# Side-chain changes in a minibinder against YdaF

The target was the putative ribosomal N-acetyltransferase YdaF from Eubacteriales.

Target sequence: MKTLETERLIMRNWKESDIFDFYEYASVEGISEMTGWPHHENIEVTETILKGFIDNDIEYALVLKEENKVIGSLGFHKRTADSNYRADKQREIGYVLSKAYWGRGLMTEAVREAIKYAFDEIKVDVLWCGHKSFNHQSKRVIEKSGFRYYCEGTYESFDKTYEAKKYILTKDEYQVLLEKGRA

Starting minibinder sequence: SEDERIKKELDEKIAALMKEAEENKNDPEIVKAVVDKMWDALAEFKKIFPNEPDEPFRLIYKFAADILGKH

Backbone model:
């Protein structure tokens, strides 16, 4: 994937040297309910999952420049909130940010860059995003980024199904955001 | 279709590898090696279908975290 850069973040492919930063946030108790990803009980879990990220190029590592530290992930997945929605190229943004870094506008900064990349370079027709219904921080990120509510849905988190809210951003709506200076 | 057949072959290969890992669940080094084979199989599949859904990735992730996390 192409490396992306924002004011405070580098968004790049995962690499082997990221293992300790990854383990640090993924081993936090309760992380699975917040993120939808499994808790890493030990570094051996992190090691094998990191190989999966590297081999499959599925997620960006979110690097905070100031600390030179991986603090989360963001990915473009071939998914849709509505299997009947007619568009040729659809992607869903999924993301995780270490809780220690919430409340600083970092995830909104990453999501805005991801939106730009998705429409300008991937050339998506529509972009999806969502959050578990209880996740008010993610709701604020999604709304500040220009998405509009689309439907109720679910996220499967391994053995559990969570109620979720799904949001859409179309190519036409993206063009309107550009004209208004992208809140 | 040929695309559906190739995807089905991936699913069957991953399922067989998961069974092999479960049979060796008390040996973390064997389990890690078998999970690495699952990642390799997915990476080969993605070379053919780079934009396919991430369900197999999430399945392997959950499996690896569960079986290795018990150690």
């Amino acid at each position: 994937m192409k490396t992306l850069e924002t004011e405070r973040l580098i968004m790049r492919n995962w690499k082997e040297s990221d293992i300790f930063d990854f383990y640090e946030y993924a081993s936090v108790e309760g992380i699975s309910e917040m993120t939808g990803w499994p808790h890493h009980e030990n570094i051996e879990v992190t090691e094998t999952i990191l190989k999966g990220f590297i081999d499959n190029d599925i997620e960006y590592a979110l690097v905070l420049k100031e600390e030179n530290k991986v603090i989360g992930s963001l990915g473009f997945h071939k998914r849709t909130a509505d299997s009947n929605y007619r568009a040729d190229k659809q992607r869903e943004i999924g993301y995780v940010l270490s809780k220690a870094y919430w409340g600083r506008g970092l995830m909104t900064e990453a999501v805005r860059e991801a939106i730009k990349y998705a429409f300008d370079e991937i050339k998506v027709d529509v972009l999806w995003c969502g959050h578990k219904s209880f996740n008010h921080q993610s709701k604020r990120v999604i709304e500040k980024s220009g998405f509009r509510y689309y439907c109720e849905g679910t996220y499967e988190s391994f053995d559990k199904t969570y109620e979720a809210k799904k949001y859409i951003l179309t190519k036409d709506e993206y063009q309107v955001l550009l004209e208004k200076g992208r809140a | 279709s040929e695309d559906e057949r190739i995807k089905k072959e991936l699913d069957e290969k991953i399922a067989a590898l998961m069974k092999e890992a479960e049979e060796n669940k008390n040996d973390p080094e064997i389990v890690k090696a078998v999970v690495d084979k699952m990642w390799d199989a997915l990476a080969e599949f993605k070379k053919i279908f780079p934009n396919e859904p991430d369900e197999p990735f999430r399945l392997i992730y959950k499996f690896a975290a569960d079986i290795l996390g018990k150690h």

All structures and binding effects described here were predicted by computation, and none should be taken as an experimental measurement.

## Round 1: p.Ala65Ile

With p.Ala65Ile, predicted affinity was essentially unchanged, and the starting design remained the current lead. Ala65, in helix 3 of the binder, rested against the target's Pro38, and isoleucine did the same. The larger side chain found no new partner, while a few contacts elsewhere came and went with no clear net effect.

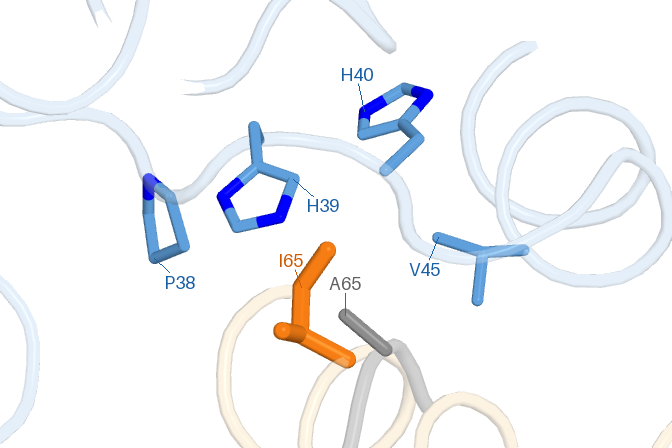
The p.Ala65Ile site, with the old side chain in gray, the new one in orange and target residues Pro38, His39, His40 and Val45 in blue. Throughout, dashed lines are the polar contacts of just the one model drawn; the text counts only contacts that most of the models share.

## Round 2: p.Trp39Asn

Predicted affinity fell sharply with p.Trp39Asn. From helix 2, the binder's Trp39 had lain across target residues Ile49, Lys51 and Gly52 and hydrogen-bonded to the backbone of Thr48. The variant could not be placed reliably on the target. Asparagine can donate a hydrogen bond, but it probably could not replace the broad indole surface against this target helix.

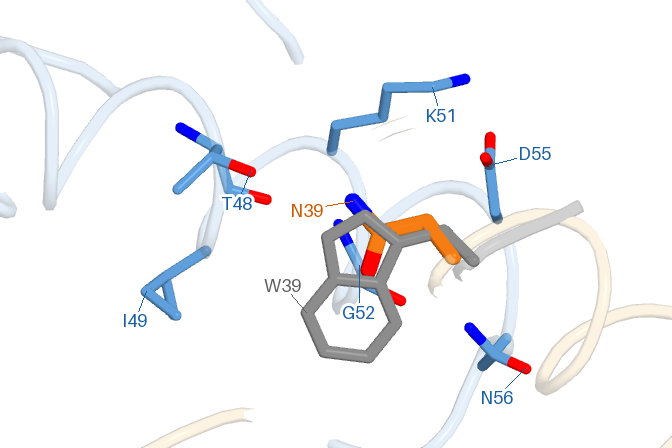
The p.Trp39Asn variant laid onto the earlier pose, beside target residues Thr48, Ile49, Lys51 and Gly52.

## Round 3: p.Asp54Tyr

The p.Asp54Tyr variant ranked far worse than the current lead. Asp54, early in binder helix 3, had touched the target's Ile58 and His77 and formed a salt bridge with Arg79. No dependable binding geometry emerged with tyrosine, so the lost charge and the added bulk were both plausible causes.

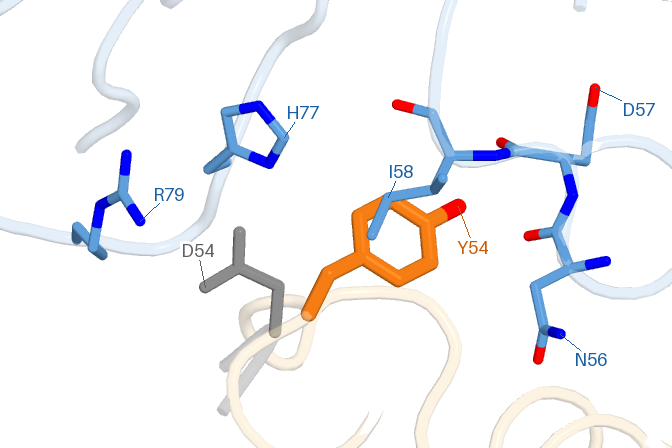
The p.Asp54Tyr variant superimposed on the earlier pose, near target residues Ile58, His77 and Arg79.

## Round 4: p.Pro53Gln/p.Phe57Ile

The pair p.Pro53Gln/p.Phe57Ile was predicted to bind far worse. The binder's Pro53 had only grazed target Lys78, whereas Phe57 had nestled among the target's Trp37, Gly52, Phe53, Asn56 and Ile58. Removing that ring seemed the likelier problem, although the changes came together and the variant's placement was uncertain.

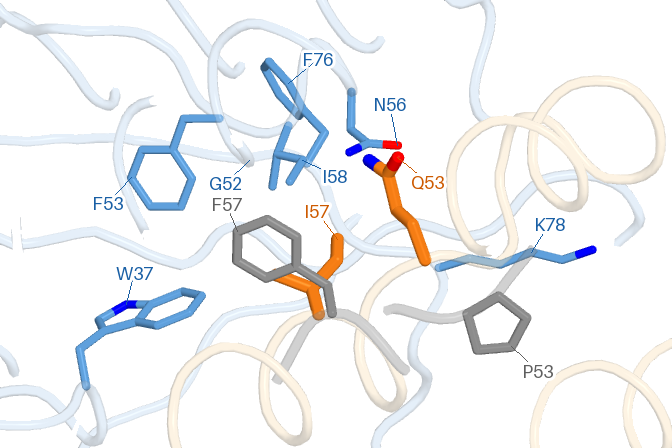
The p.Pro53Gln/p.Phe57Ile sites, with target residues including Trp37, Phe53, Ile58 and Lys78.

## Round 5: p.Asp40Asn/p.Asn51Arg

The predicted effect of p.Asp40Asn/p.Asn51Arg was strongly negative. Binder Asp40 had formed a salt bridge with target Lys51, though it also sat near the like-charged Asp55. Asn51, in the binder's loop, had brushed the target's Lys78 and Arg91. Removing an ion pair or bringing arginine toward basic residues could each have hurt, but there was no trustworthy complex to inspect.

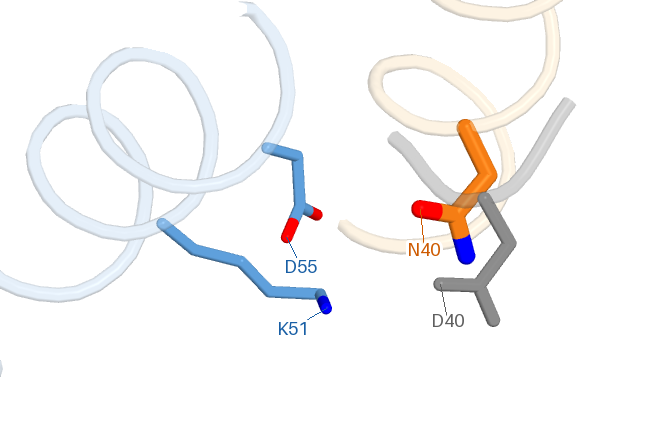
The p.Asp40Asn site, with target residues Lys51 and Asp55.

## Round 6: p.Gly69His

Predicted affinity decreased steeply with p.Gly69His. Gly69, near the end of binder helix 3, had made only glancing contact with the target's Glu41, Asn42 and Val45. The variant had no well-defined bound position. A glycine with so little contact can still matter if the target passes too close to leave room for a large side chain.

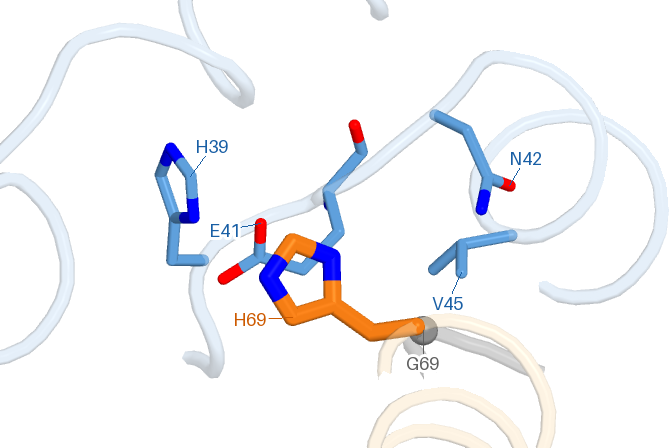
The p.Gly69His variant overlaid on the earlier pose, next to target residues His39, Glu41, Asn42 and Val45.

## Round 7: p.Glu52Met/p.Phe57Tyr

The combination p.Glu52Met/p.Phe57Tyr ranked far worse. Binder Glu52 had scarcely reached target Lys78, which again made position 57 the stronger suspect. Tyrosine kept the ring but added a hydroxyl, which may have lacked room or a partner near the target's Trp37, Phe53 and Ile58. The modelled complex was unreliable, and a contribution from the methionine could not be excluded.

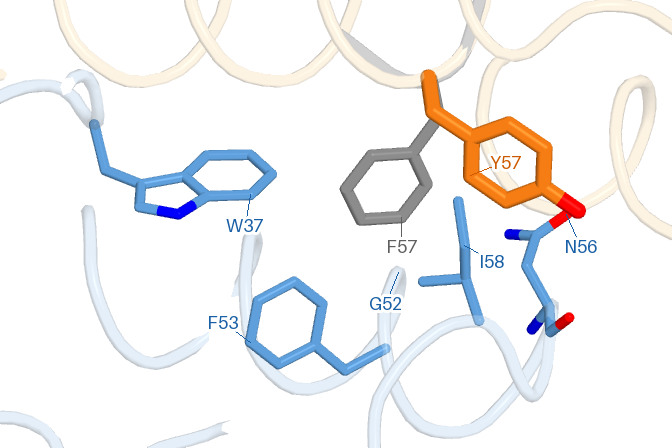
The p.Phe57Tyr change laid onto the earlier pose, among target residues Trp37, Gly52, Phe53, Asn56 and Ile58.

## Round 8: p.Tyr61Val/p.Ala64Trp

With p.Tyr61Val/p.Ala64Trp, the binder was predicted to bind far worse. Its Tyr61 had contacted the target's Trp37, Pro38, Ile49 and Phe53 and hydrogen-bonded to His40, while Ala64 had just skimmed target Val45, Thr48 and Ile49. Valine may have left a cavity, or tryptophan may have crowded the target helix. No convincing arrangement emerged to distinguish these possibilities.

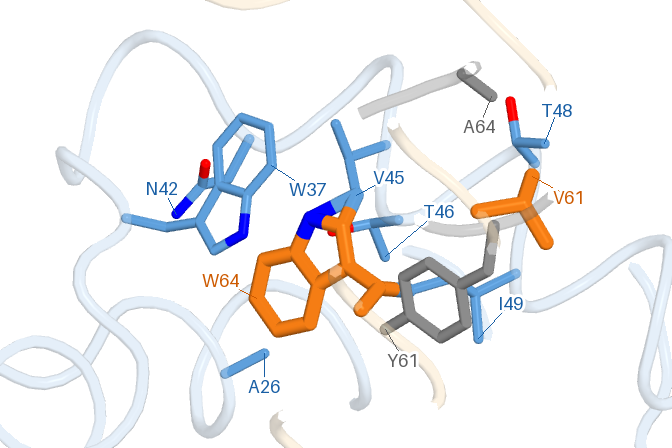
The p.Tyr61Val/p.Ala64Trp sites, with target residues including Trp37, Val45, Thr48 and Ile49.

## Round 9: p.Gly69Gln

The change p.Gly69Gln had a large negative predicted effect. Glutamine is more flexible than histidine, yet it too left the binder without a credible placement. Taken together, the two substitutions suggested that the space beside the target's Glu41, Asn42 and Val45 suited a very small residue.

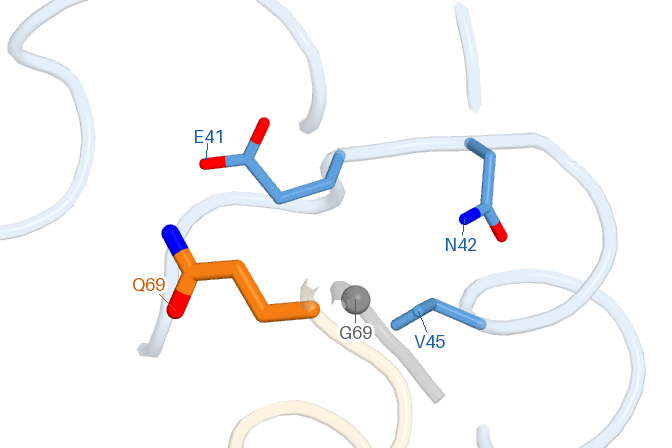
The p.Gly69Gln variant superimposed on the earlier pose, beside target residues Glu41, Asn42 and Val45.

## Round 10: p.Asp54Ser/p.Ala65Asn

Predicted affinity fell markedly with p.Asp54Ser/p.Ala65Asn, leaving the starting design as the current lead. Serine removed the carboxylate that had paired with target Arg79, and asparagine put a polar group where alanine had met target Pro38. The bound geometry was uncertain. Poor results with both serine and tyrosine hinted that position 54 needed its charge, although Asn65 could also have been responsible here.

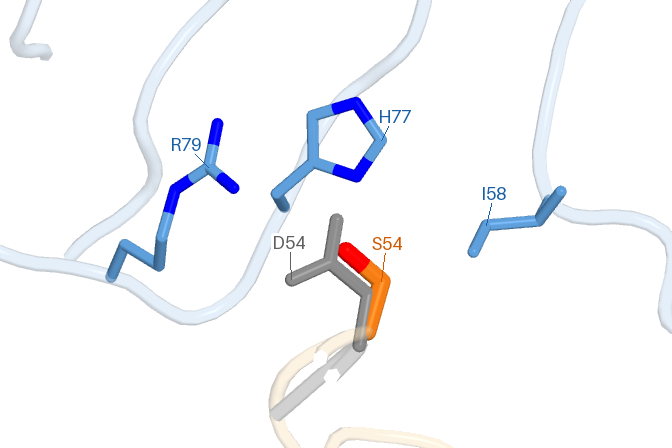
The p.Asp54Ser change overlaid on the earlier pose, with target residues Ile58, His77 and Arg79.

## Round 11: p.Lys62Phe

Predicted affinity rose with p.Lys62Phe, and this variant became the current lead. In binder helix 3, Lys62 had leaned on the target's Phe158, whereas the new phenylalanine settled against Pro38. Aromatic rings stack well on proline, and a ring probably suited this nonpolar patch better than a flexible, charged side chain.

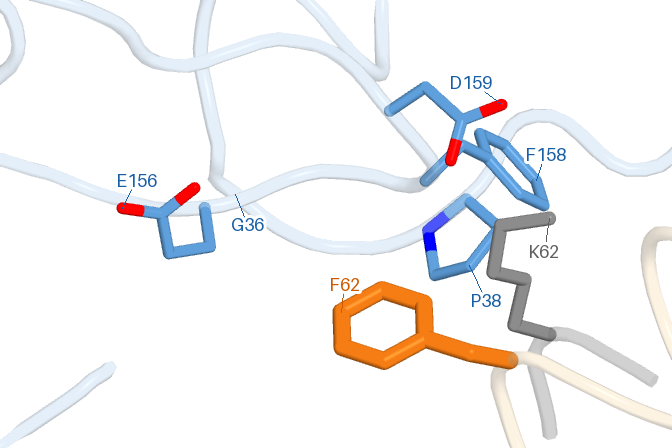
The p.Lys62Phe site, with target residues Gly36, Pro38, Glu156, Phe158 and Asp159.

## Round 12: p.Lys32Tyr/p.Asn51Lys

Added to the Phe62 design, p.Lys32Tyr/p.Asn51Lys ranked far worse and was not kept. Lys32, in binder helix 2, had made a salt bridge with target Glu47 that tyrosine could not reproduce. Asn51 had lightly touched target Lys78, so lysine there risked repulsion, as arginine had in round 5. Either change could have mattered, and the variant's contacts could not be assigned with confidence.

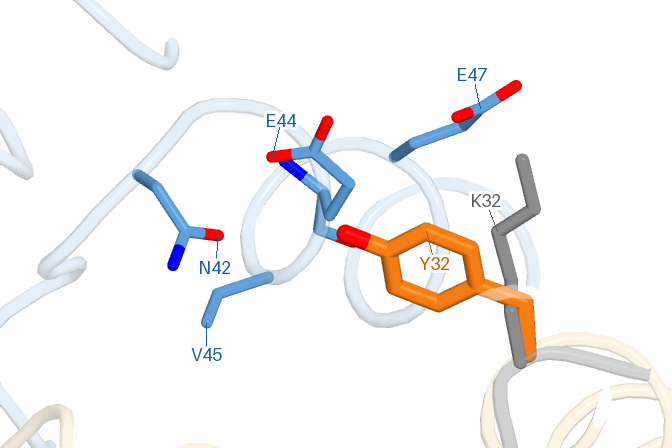
The p.Lys32Tyr change laid onto the earlier pose, near target residues Asn42, Glu44, Val45 and Glu47.

## Round 13: p.Val35Leu/p.Phe57Ile

The p.Val35Leu/p.Phe57Ile variant was predicted to bind far worse than the current lead. Leucine preserved binder position 35's contact with target Thr48. Ile57, however, held only the target's Ile58, giving up Trp37, Gly52, Phe53 and Asn56.

Elsewhere, binder Trp39 lost target Ile49 and the salt bridge from Asp40 to target Lys51 broke, while Arg58 gained a hydrogen bond to the backbone of target Gly36. The pattern supported a need for phenylalanine at position 57, though that position was never changed alone.

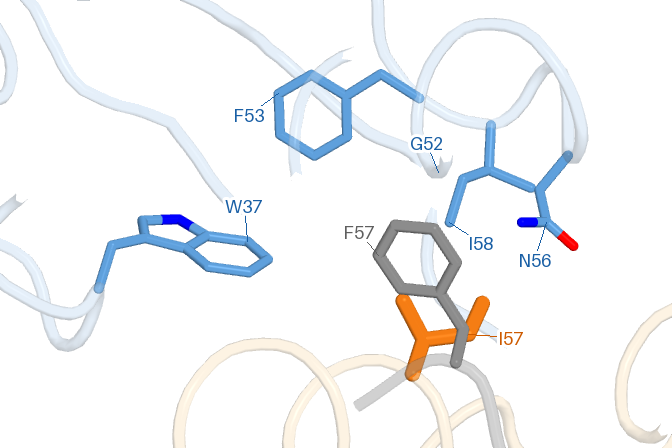
The p.Phe57Ile site, with target residues Trp37, Gly52, Phe53, Asn56 and Ile58.

## Round 14: p.Asp36Ser/p.Pro53Val

Predicted affinity increased greatly with p.Asp36Ser/p.Pro53Val, and both changes joined Phe62 in the current lead. Binder Ser36 lay against target Lys51, as aspartate had. Val53 made marginal contact with target Ile58, where proline had grazed Lys78.

Other contacts shifted more. The binder's Ala43 backbone hydrogen-bonded to target Asn56, Lys46 regained its bond to that residue's backbone, and Asn51 bonded to target Arg91. Binder Arg58 no longer sat near the like-charged target Arg79. In exchange, Trp39 lost a hydrogen bond to target Thr48, and Phe57 lost touch with target Trp37. Replacing proline at the start of helix 3 may have let the binder settle differently, but the local contacts did not explain so large a gain, and neither change was isolated.

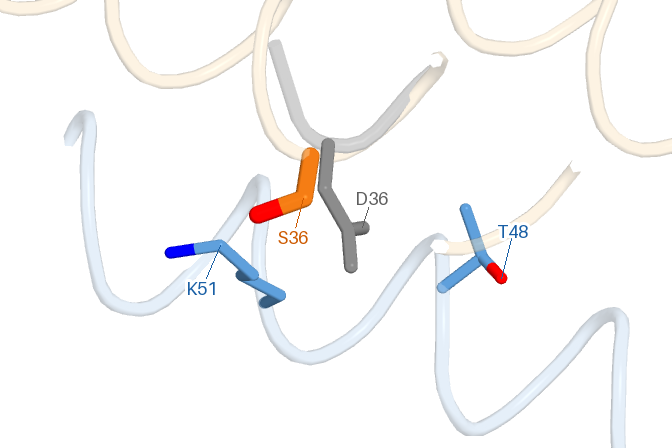
The p.Asp36Ser site, with target residues Thr48 and Lys51.

## Round 15: p.Asn51Asp/p.Tyr61Met

The predicted effect of p.Asn51Asp/p.Tyr61Met was positive, and both changes were carried forward. Binder Asp51 turned the hydrogen bond with target Arg91 into a salt bridge and also lay against Lys78. An acid plausibly suited this basic patch, consistent with the poor ranking of the variants carrying arginine or lysine there.

Met61 retained the target's Trp37, Pro38 and Ile49 but gave up Phe53 and the hydrogen bond to His40. Its neighbor Phe62 now also reached target Trp37 and Phe158, while Trp39 lost target Ile49. Methionine may have supplied the nonpolar reach that valine lacked, but the gain belonged to the pair.

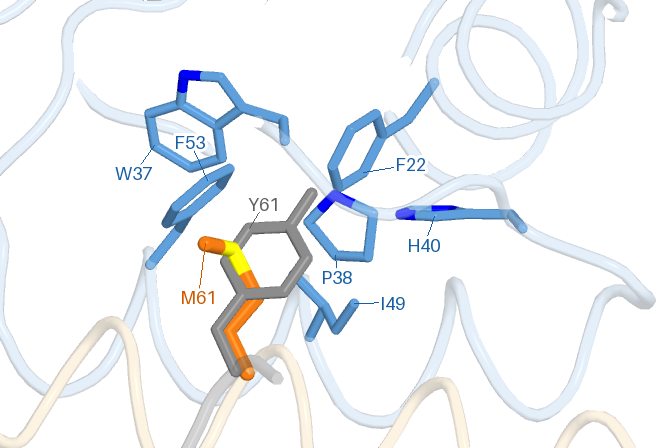
The p.Tyr61Met site, with target residues including Trp37, Pro38, His40, Ile49 and Phe53.

## The final design and what YdaF wants from a binder

The best design carried p.Asp36Ser/p.Asn51Asp/p.Pro53Val/p.Tyr61Met/p.Lys62Phe. It ranked far better than the start, and its interface was predicted with confidence.

Final sequence: SEDERIKKELDEKIAALMKEAEENKNDPEIVKAVVSKMWDALAEFKKIFPDEVDEPFRLIMFFAADILGKH

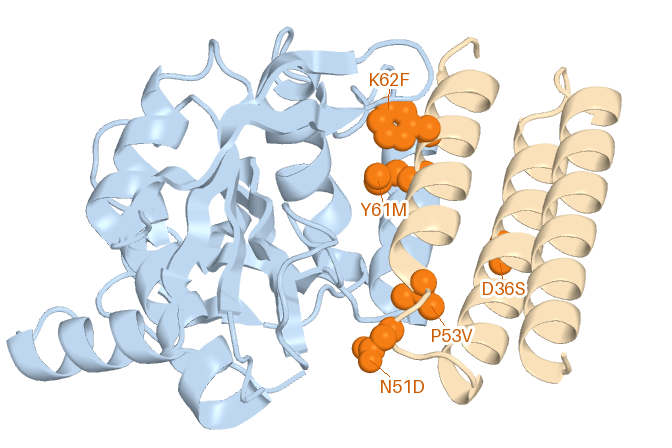
The whole final complex, with the target in pale blue, the binder in pale orange and the side chains that differ from the start as orange spheres.

The predictions favored a nonpolar center built from binder helices 2 and 3. Trp39 covered the target helix at Lys51 and Gly52, and Phe57 fitted against target Phe53 and Ile58. A long hydrophobic side chain at 61 and phenylalanine at 62 covered the target's Trp37 and Pro38, while position 65 accepted alanine or isoleucine.

Around that center, they favored complementary polar groups: binder Lys32 opposite target Glu47, Asp51 toward target Lys78 and Arg91, and Asp54, which ended up hydrogen-bonded to target His77 and the Lys78 backbone. The binder's Ser36 and Val53 were favored as a pair.

The clearest things to avoid were a small polar replacement for Trp39, tyrosine at 54 and a large side chain in place of Gly69. Paired changes also argued, less directly, against replacing Phe57, placing a positive charge at 51, or combining a short side chain at 61 with a bulky one at 64.